Mutating an antibody Fv against a Parcubacteria carrier domain

The target is a carrier domain-containing protein from the unclassified Parcubacteria group, possibly just one domain of it: MEIKNKIKEYLEKETQRKIESETENLIEAGVLDSFSMIKLIAYIESELKIPVKMEDLSPDNFNSIVSISKTIESHGKKR

The starting Fv has these VH and VL chains: VH: QVQLVESGGGVVQPGRSLRLSCASSGFTFSDYAMHWVRQPPGKGLEWVAFISKDGSIKYYSDSVKGRFTISRDNSKNTVYLQMNSLRAEDTALYYCARISYGSSSSNDRDYWGQGTLVTVSS VL: EIVLTQSPSSLSASVQDRVTITCRASQVILLFLAWFQQKPGKAPKLLIYAASKLASGVPSRFRGSGSGTDFTLTISSLQPEDFATYYCQQDLSRRLTFGGGTKVDIK

Folding the sequences together gives this model.
Amino acid sequence: MEIKNKIKEYLEKETQRKIESETENLIEAGVLDSFSMIKLIAYIESELKIPVKMEDLSPDNFNSIVSISKTIESHGKKR
Amino acid sequence: QVQLVESGGGVVQPGRSLRLSCASSGFTFSDYAMHWVRQPPGKGLEWVAFISKDGSIKYYSDSVKGRFTISRDNSKNTVYLQMNSLRAEDTALYYCARISYGSSSSNDRDYWGQGTLVTVSS
Amino acid sequence: EIVLTQSPSSLSASVQDRVTITCRASQVILLFLAWFQQKPGKAPKLLIYAASKLASGVPSRFRGSGSGTDFTLTISSLQPEDFATYYCQQDLSRRLTFGGGTKVDIK
Repeated sequence: MEIKNKIKEYLEKETQRKIESETENLIEAGVLDSFSMIKLIAYIESELKIPVKMEDLSPDNFNSIVSISKTIESHGKKR
Repeated sequence: QVQLVESGGGVVQPGRSLRLSCASSGFTFSDYAMHWVRQPPGKGLEWVAFISKDGSIKYYSDSVKGRFTISRDNSKNTVYLQMNSLRAEDTALYYCARISYGSSSSNDRDYWGQGTLVTVSS
Repeated sequence: EIVLTQSPSSLSASVQDRVTITCRASQVILLFLAWFQQKPGKAPKLLIYAASKLASGVPSRFRGSGSGTDFTLTISSLQPEDFATYYCQQDLSRRLTFGGGTKVDIK
């Protein structure tokens, strides 16, 4: 919930584009590319204080607000 | 089933133009970005161009920037490559390709056409 | 631009050999790496995506590994139908790039 909103606001500010759906594939839309992906990871680690594991950095896990949020929520809870 | 069919290739002289088309079927075309990739005879694969799903974002390889234009018509399920100022180095089999950045089902993975041959020679 | 350096450029191998092909990215590409097989006169066919995930219908003798910048495709027991050219490809950038290819020939 809160993480989804933070990711959405960050990406909209960074890319200057409205994201209308949390399930929209941001890579197909051209919102995410190599620069914005790297910046997003830095934002998650430095501002949200959530460690991101290299093994989770795949297209399936980082293609939408929903997939990004699910991926990092498991890390933030330290299961 | 997903199908991509390229057309518009042929033999042309240097400096001339060609327009390639790629007709698609079997998927919701407007949900996917599209690419053109070329392969010179006997050589490796070289990416040429990208177009986002709504057509608003386009990228080109440095070798074709300024000469080629990618476009799409989502109402016709078709992607295009306008190739101007053709050079001998542009001789290749041109593929259109769909790269999926989602689920790993057999219907949502990368798909390639069979290609259309462009030969640029005097 | 993200450059992929693939090695070797060619190799000769016998049926049932273990074959290893490497791909090195000029910058970190996370797990955004795919492997393709191409036979003469055919379009490339996806083998591996997300560095290590096997595409549907691809035999389990194919294995992808690695992350970040260093990636490997392994064929554990080469079969006659595996003689082809193999390409790595990054899809982190909308500017896709491919390795130079590895031609696997019968010895």

The site combines acidic residues (Glu24, Glu28, Asp33, Asp60) with hydrophobic ones (Ile27, Met37, Ile41, Leu57, Pro59). Initially VH sits around Glu28, while VL covers the surface from Met37 to Pro59. Numbering runs sequentially along each chain, not by an antibody scheme. Binder residues are labelled VH or VL, and all others belong to the target. Every structure and binding effect here comes from computation, not measurement.

The first mutant has arginine in place of VH Ser52 and proline in place of VL Arg94, which seems to help predicted binding greatly. In CDR-H2, serine only grazed the target, whereas arginine lies against Ala29 and forms a salt bridge with Glu24, which VH Lys53 gives up. In CDR-L3, proline trades a contact with Asp33 for hydrophobic Ile27. Either mutation could be responsible, and both enter the working design.

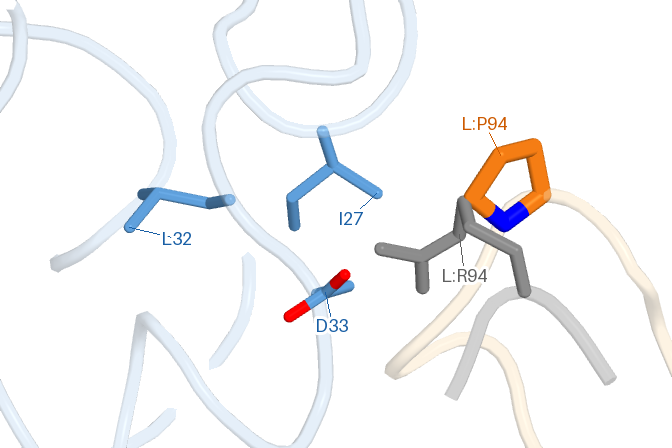
Proline in place of VL Arg94 near Ile27, Leu32 and Asp33, with the old side chain gray, the new one orange and target residues blue. These views use one predicted model apiece and draw its polar contacts as dashes; only those that persist from model to model count as bonds in the text.

With proline in place of VH Gly102 and tyrosine in place of VL Ala50, the binder may well bind less avidly, according to the prediction. Tyrosine gains packing against Pro59, while proline loses glycine's faint contact with Pro59 and Asp60. Proline may also constrain CDR-H3 awkwardly. Neither is kept.

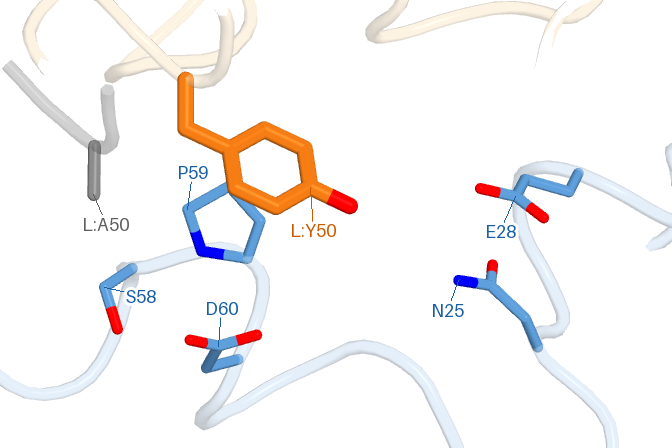
Tyrosine in place of VL Ala50, with Asn25, Glu28, Ser58, Pro59 and Asp60.

Benchmarked against the working design, the mutant with tryptophan in place of VH Tyr59 and isoleucine in place of VL Phe32 ranks lower for predicted binding. Tryptophan adds a hydrogen bond to the Gly30 backbone. However, the CDR-L1 phenylalanine spanned Ile27, Met37, Ser58 and Pro59, and isoleucine reaches only Ile27. The pose shifts and VL Leu31 loses its backbone hydrogen bond with Leu57, losses that probably outweigh the gain.

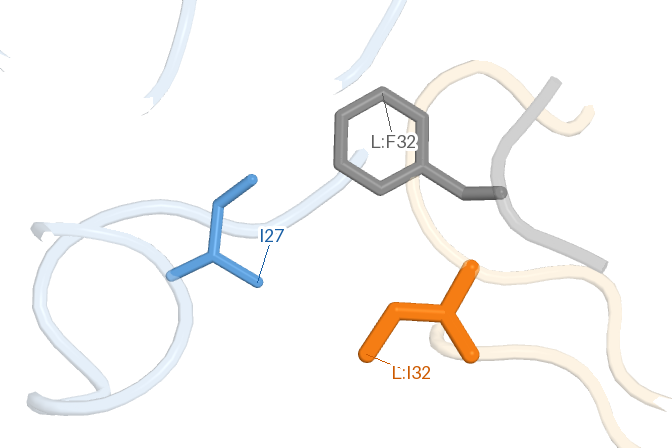
Isoleucine in place of VL Phe32 beside Ile27, with the old binder laid onto the new pose.

Predicted binding after putting leucine in place of VH Phe50 and phenylalanine in place of VL Ala50 is far worse than that of the working design. No reliable pose emerges. Removing the ring that rested on Glu28 could be costly, as could crowding Ser58, Pro59 and Asp60, which alanine only brushed.

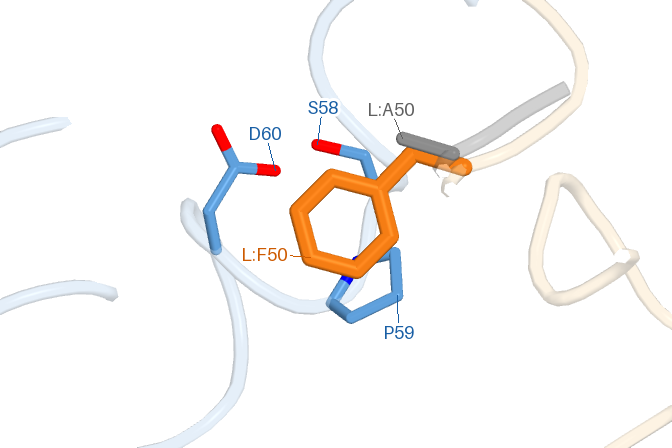
Phenylalanine in place of VL Ala50 near Ser58, Pro59 and Asp60, laid onto the working design's pose.

Arginine in place of VL Leu30, together with glycine in place of VL Lys53, is expected to lower affinity sharply. The pose is again uncertain, but the old contacts suggest why: a charge replaces a leucine that suited Ile41 and Leu57, and glycine cannot make the CDR-L2 salt bridge to Asp60.

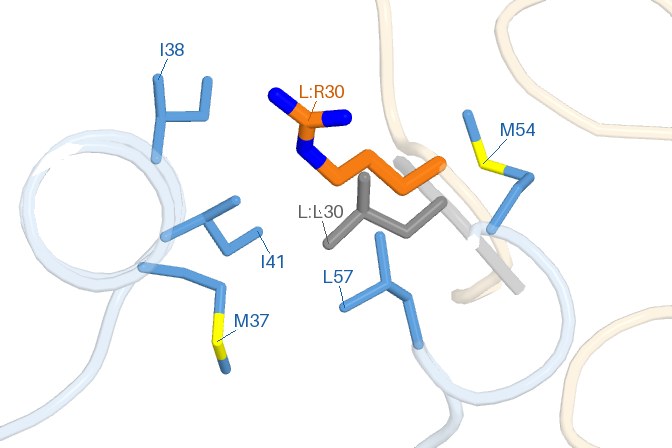
Arginine in place of VL Leu30 near Met37, Ile38, Ile41, Met54 and Leu57, laid onto the working design's pose.

Now, when it comes to threonine in place of VH Arg52 and arginine in place of VH Tyr101, predicted binding gets much worse. Threonine cannot form a salt bridge with Glu24, and the CDR-H3 ring that lay against Pro59 is gone. Without a trustworthy pose, these remain only likely causes.

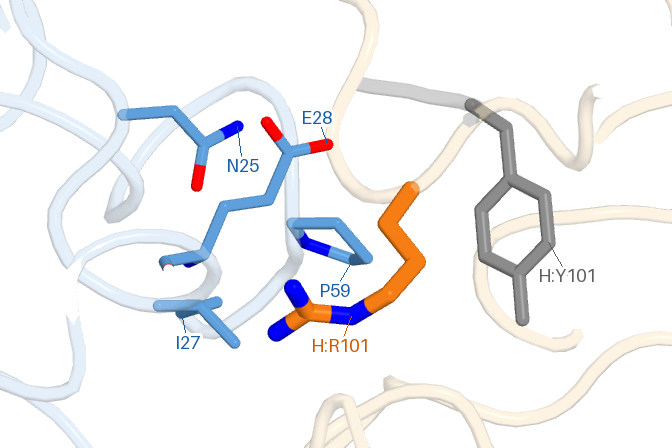
Arginine in place of VH Tyr101 near Asn25, Ile27, Glu28 and Pro59, laid onto the working design's pose.

Valine in place of VL Phe32, on its own, seems to hurt predicted binding. Valine holds none of the ring's contacts steadily, and neighboring VL Leu30 and VL Leu31 lose interactions with Leu57. The ring apparently helps seat the whole of CDR-L1, which a short hydrophobic side chain cannot do.

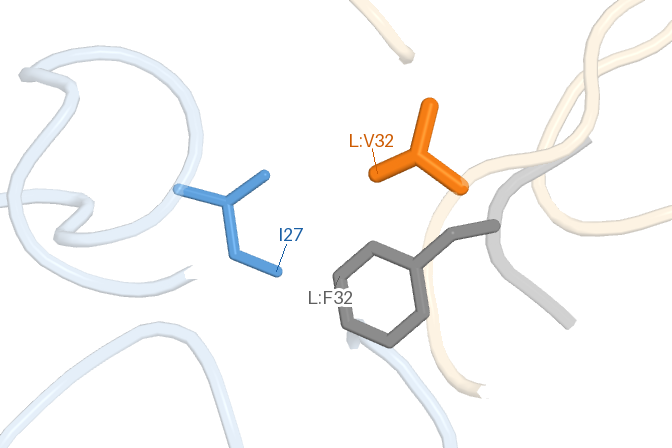
Valine in place of VL Phe32 near Ile27, with the old binder laid onto the new pose.

With leucine in place of VH Arg52, the modelled binder may well bind far less avidly. Leucine rests against Glu28 but gives up the Glu24 salt bridge and the Ala29 contact. This single mutation suggests that arginine's reach and positive charge matter at this acidic patch.

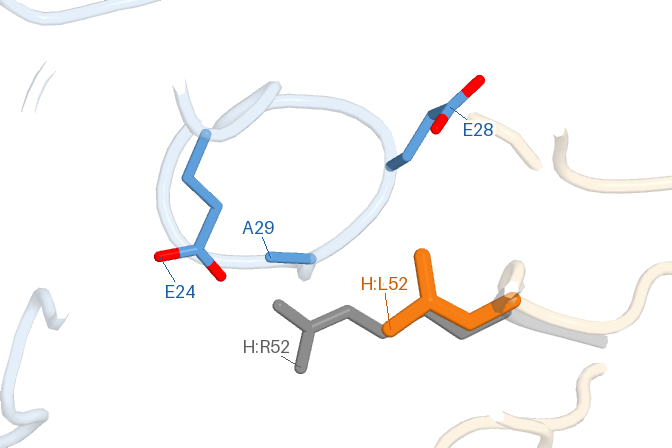
Leucine in place of VH Arg52, with Glu24, Glu28 and Ala29.

Against the working design, the mutant with tryptophan in place of VH Tyr101 and tyrosine in place of VL Pro94 ranks far lower for computed binding. The first position moves its contact from Pro59 to Ile27, and the second from Ile27 to Gly30. Both still touch the target, so contacts alone do not explain so large a drop.

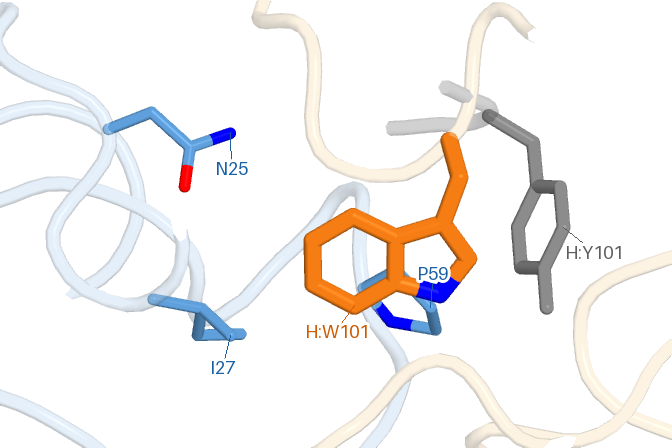
Tryptophan in place of VH Tyr101, with Asn25, Ile27 and Pro59.

Modelled binding after putting tryptophan in place of VH Ser103 is much worse than that of the working design. Serine had no stable contact, and tryptophan merely skims Pro59 and Asp60. The bulk may disturb CDR-H3, though the contacts show no clear cause.

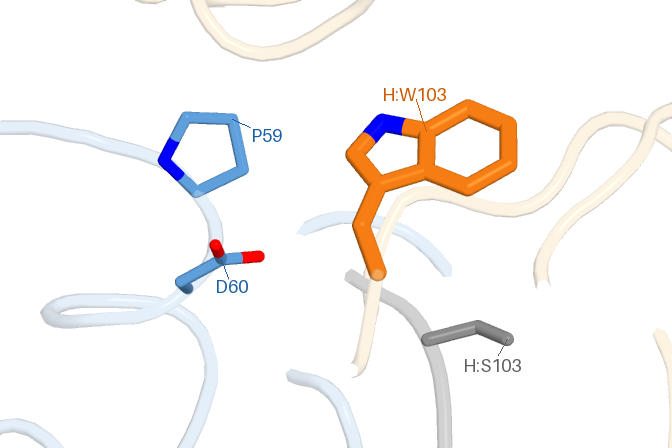
Tryptophan in place of VH Ser103 near Pro59 and Asp60, with the old binder laid onto the new pose.

Serine in place of both VL Leu31 and VL Asp91 is expected to lower affinity. The leucine lay along Glu55, Leu57 and Ser58 and shared a backbone hydrogen bond with Leu57, whereas serine retains only Ser58. VL position 91 is marginal before and after, so the lost leucine is the likelier cause.

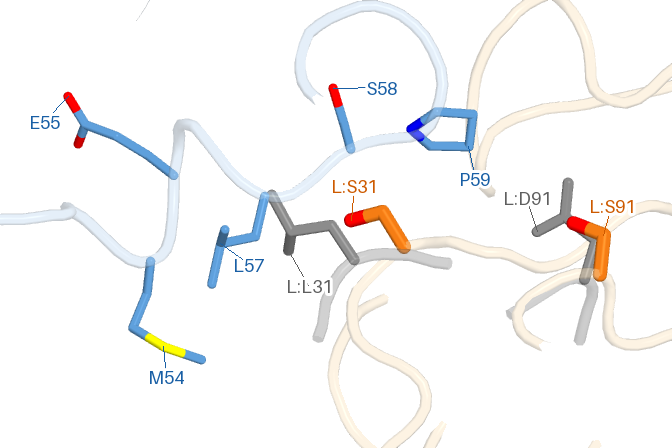
Serines in place of VL Leu31 and VL Asp91, with Met54, Glu55, Leu57, Ser58 and Pro59.

When it comes to serine in place of VH Arg52 and tryptophan in place of VL Phe32, computed binding gets far worse. Tryptophan preserves the phenylalanine's contacts and adds a hydrogen bond to the Leu57 backbone. Serine, the original residue, hardly reaches the target, so losing arginine plausibly dominates. Tryptophan's own effect remains unknown.

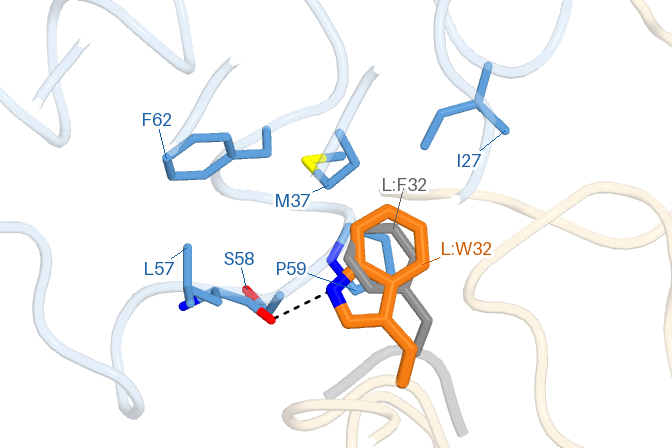
Tryptophan in place of VL Phe32, with Ile27, Met37, Leu57, Ser58, Pro59 and Phe62.

Aspartate in place of VH Ser100 seems not to matter for predicted binding. Serine only brushed Glu28, and aspartate makes no lasting contact, which may be why its charge is tolerated. The working design keeps serine.

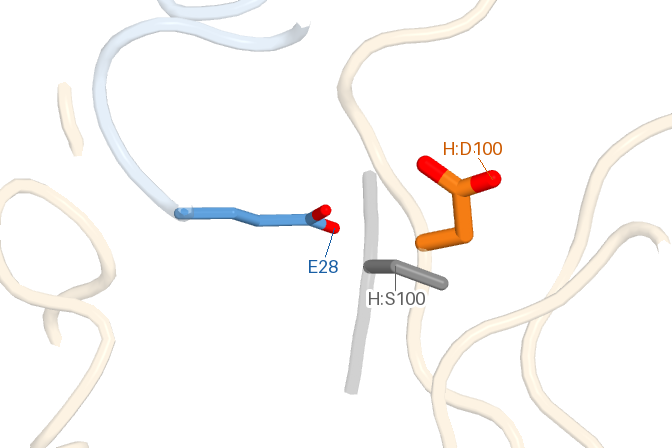
Aspartate in place of VH Ser100, near Glu28.

With phenylalanine in place of VL Leu30, the modelled binder may well bind much more avidly. The partners are still Ile41 and Leu57, but the broader ring presumably covers this hydrophobic patch more fully. The mutation joins the working design.

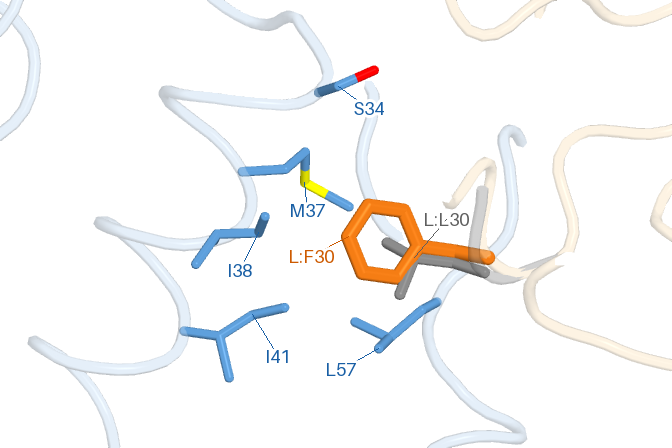
Phenylalanine in place of VL Leu30, with Ser34, Met37, Ile38, Ile41 and Leu57.

Benchmarked against this updated design, the mutant with phenylalanine in place of VH Ser103 and serine in place of VL Phe32 ranks far lower for predicted binding. It has no dependable pose. Both mutations echo earlier losses, adding bulk where serine just grazed Asp60 and Asn63, and removing the ring that spanned Ile27, Met37 and Leu57 through Pro59.

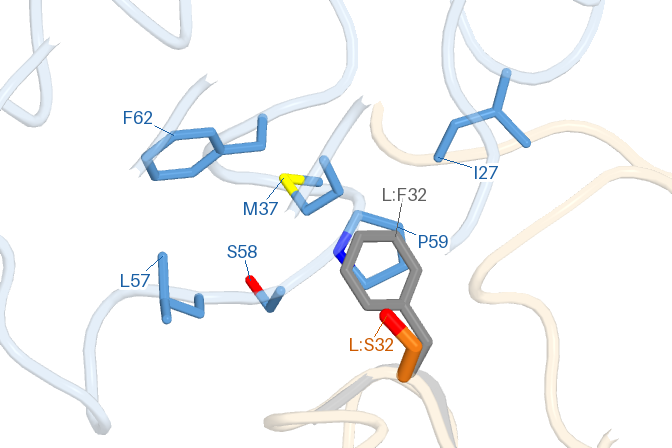
Serine in place of VL Phe32, with Ile27, Met37, Leu57, Ser58, Pro59 and Phe62.

Predicted binding after putting proline in place of VH Asp108 and aspartate in place of VL Ser93 is better than that of the working design. VH position 108 has no steady contact either way. In CDR-L3, where serine scarcely met Ile27, aspartate hydrogen-bonds to the side chain and backbone of Ser34. It sits close to like-charged Asp33, but VL Arg95 gains a salt bridge there that may offset the repulsion. Both mutations are carried forward, their contributions unseparated.

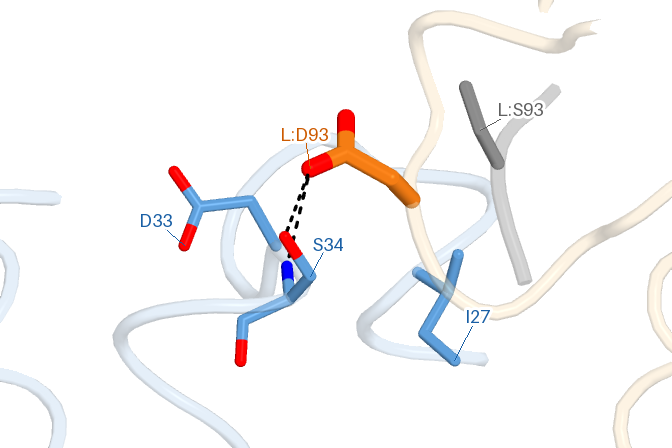
Aspartate in place of VL Ser93, with Ile27, Asp33 and Ser34.

Aspartate in place of VH Ser104, with serine in place of VL Asp93, is expected to lower affinity. VH position 104 stays clear of the target. The Ser34 hydrogen bonds and the VL Arg95 salt bridge disappear, which supports a role for VL Asp93 without isolating it.

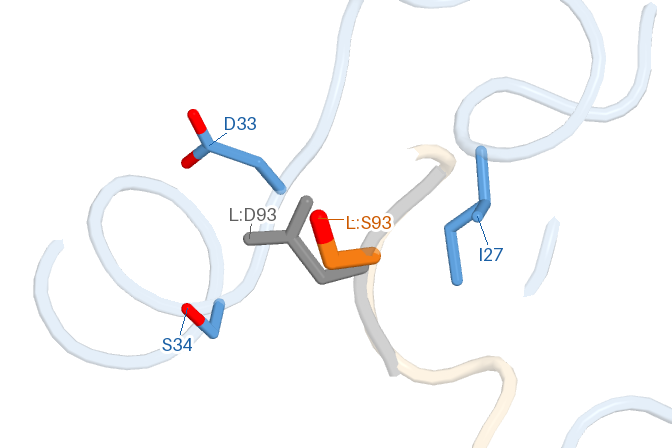
Serine in place of VL Asp93, with Ile27, Asp33 and Ser34.

Now, with leucine in place of VH Tyr59 and isoleucine in place of VL Asp93, predicted binding gets far worse. Leucine forfeits tyrosine's hydrogen bonds to Arg17 and the Gly30 backbone. Isoleucine still touches Asp33 and Ser34, but the hydrogen bonds and the VL Arg95 salt bridge are lost. Nonpolar contact seems a poor substitute for these polar links.

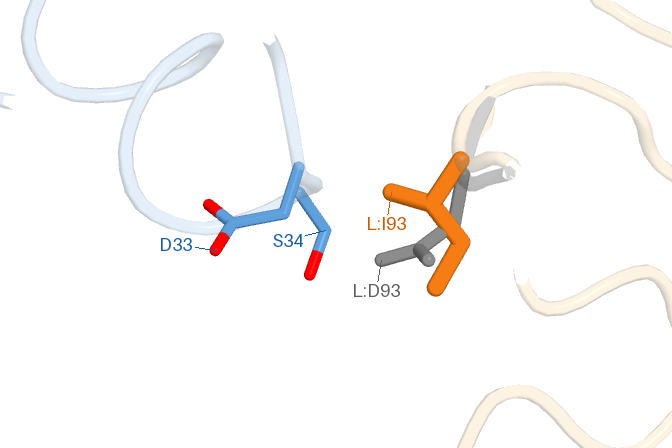
Isoleucine in place of VL Asp93, with Asp33 and Ser34.

The best design overall carries VH Arg52, VH Pro108, VL Phe30, VL Asp93 and VL Pro94. It ranks far above the start for predicted binding, and its interface is modelled with confidence.

Its sequences are: VH: QVQLVESGGGVVQPGRSLRLSCASSGFTFSDYAMHWVRQPPGKGLEWVAFIRKDGSIKYYSDSVKGRFTISRDNSKNTVYLQMNSLRAEDTALYYCARISYGSSSSNPRDYWGQGTLVTVSS VL: EIVLTQSPSSLSASVQDRVTITCRASQVIFLFLAWFQQKPGKAPKLLIYAASKLASGVPSRFRGSGSGTDFTLTISSLQPEDFATYYCQQDLDPRLTFGGGTKVDIK

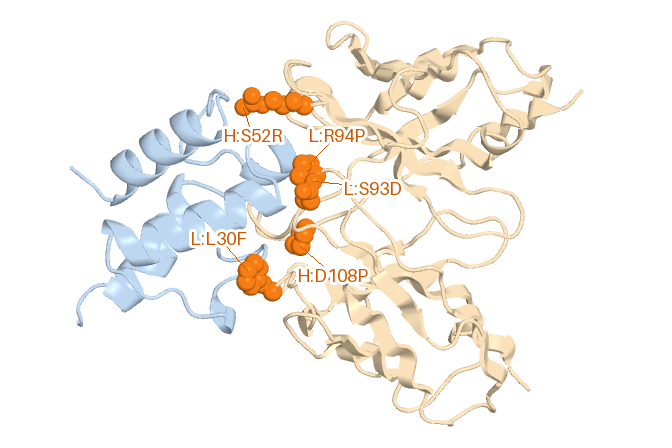
The final complex, with the target pale blue, the binder pale orange and side chains that differ from the start as orange spheres.

The predictions favor a large hydrophobic face on CDR-L1: VL Phe30 against Ile41, Met54 and Leu57, VL Leu31 along Glu55 and Leu57, and VL Phe32 across Ile27 and Pro59. They also favor the long, positive VH Arg52 opposite Glu24. Evidence from paired mutations, which is less certain, supports VL Asp93 hydrogen-bonding to Ser34 while VL Arg95 meets Asp33, VL Lys53 opposite Asp60, and the rings of VH Phe50, VH Tyr59 and VH Tyr101 along Ile27 through Gly30. The predictions argue against shrinking the CDR-L1 side chains, removing the charge at VH position 52, and placing bulky aromatics at VH position 103.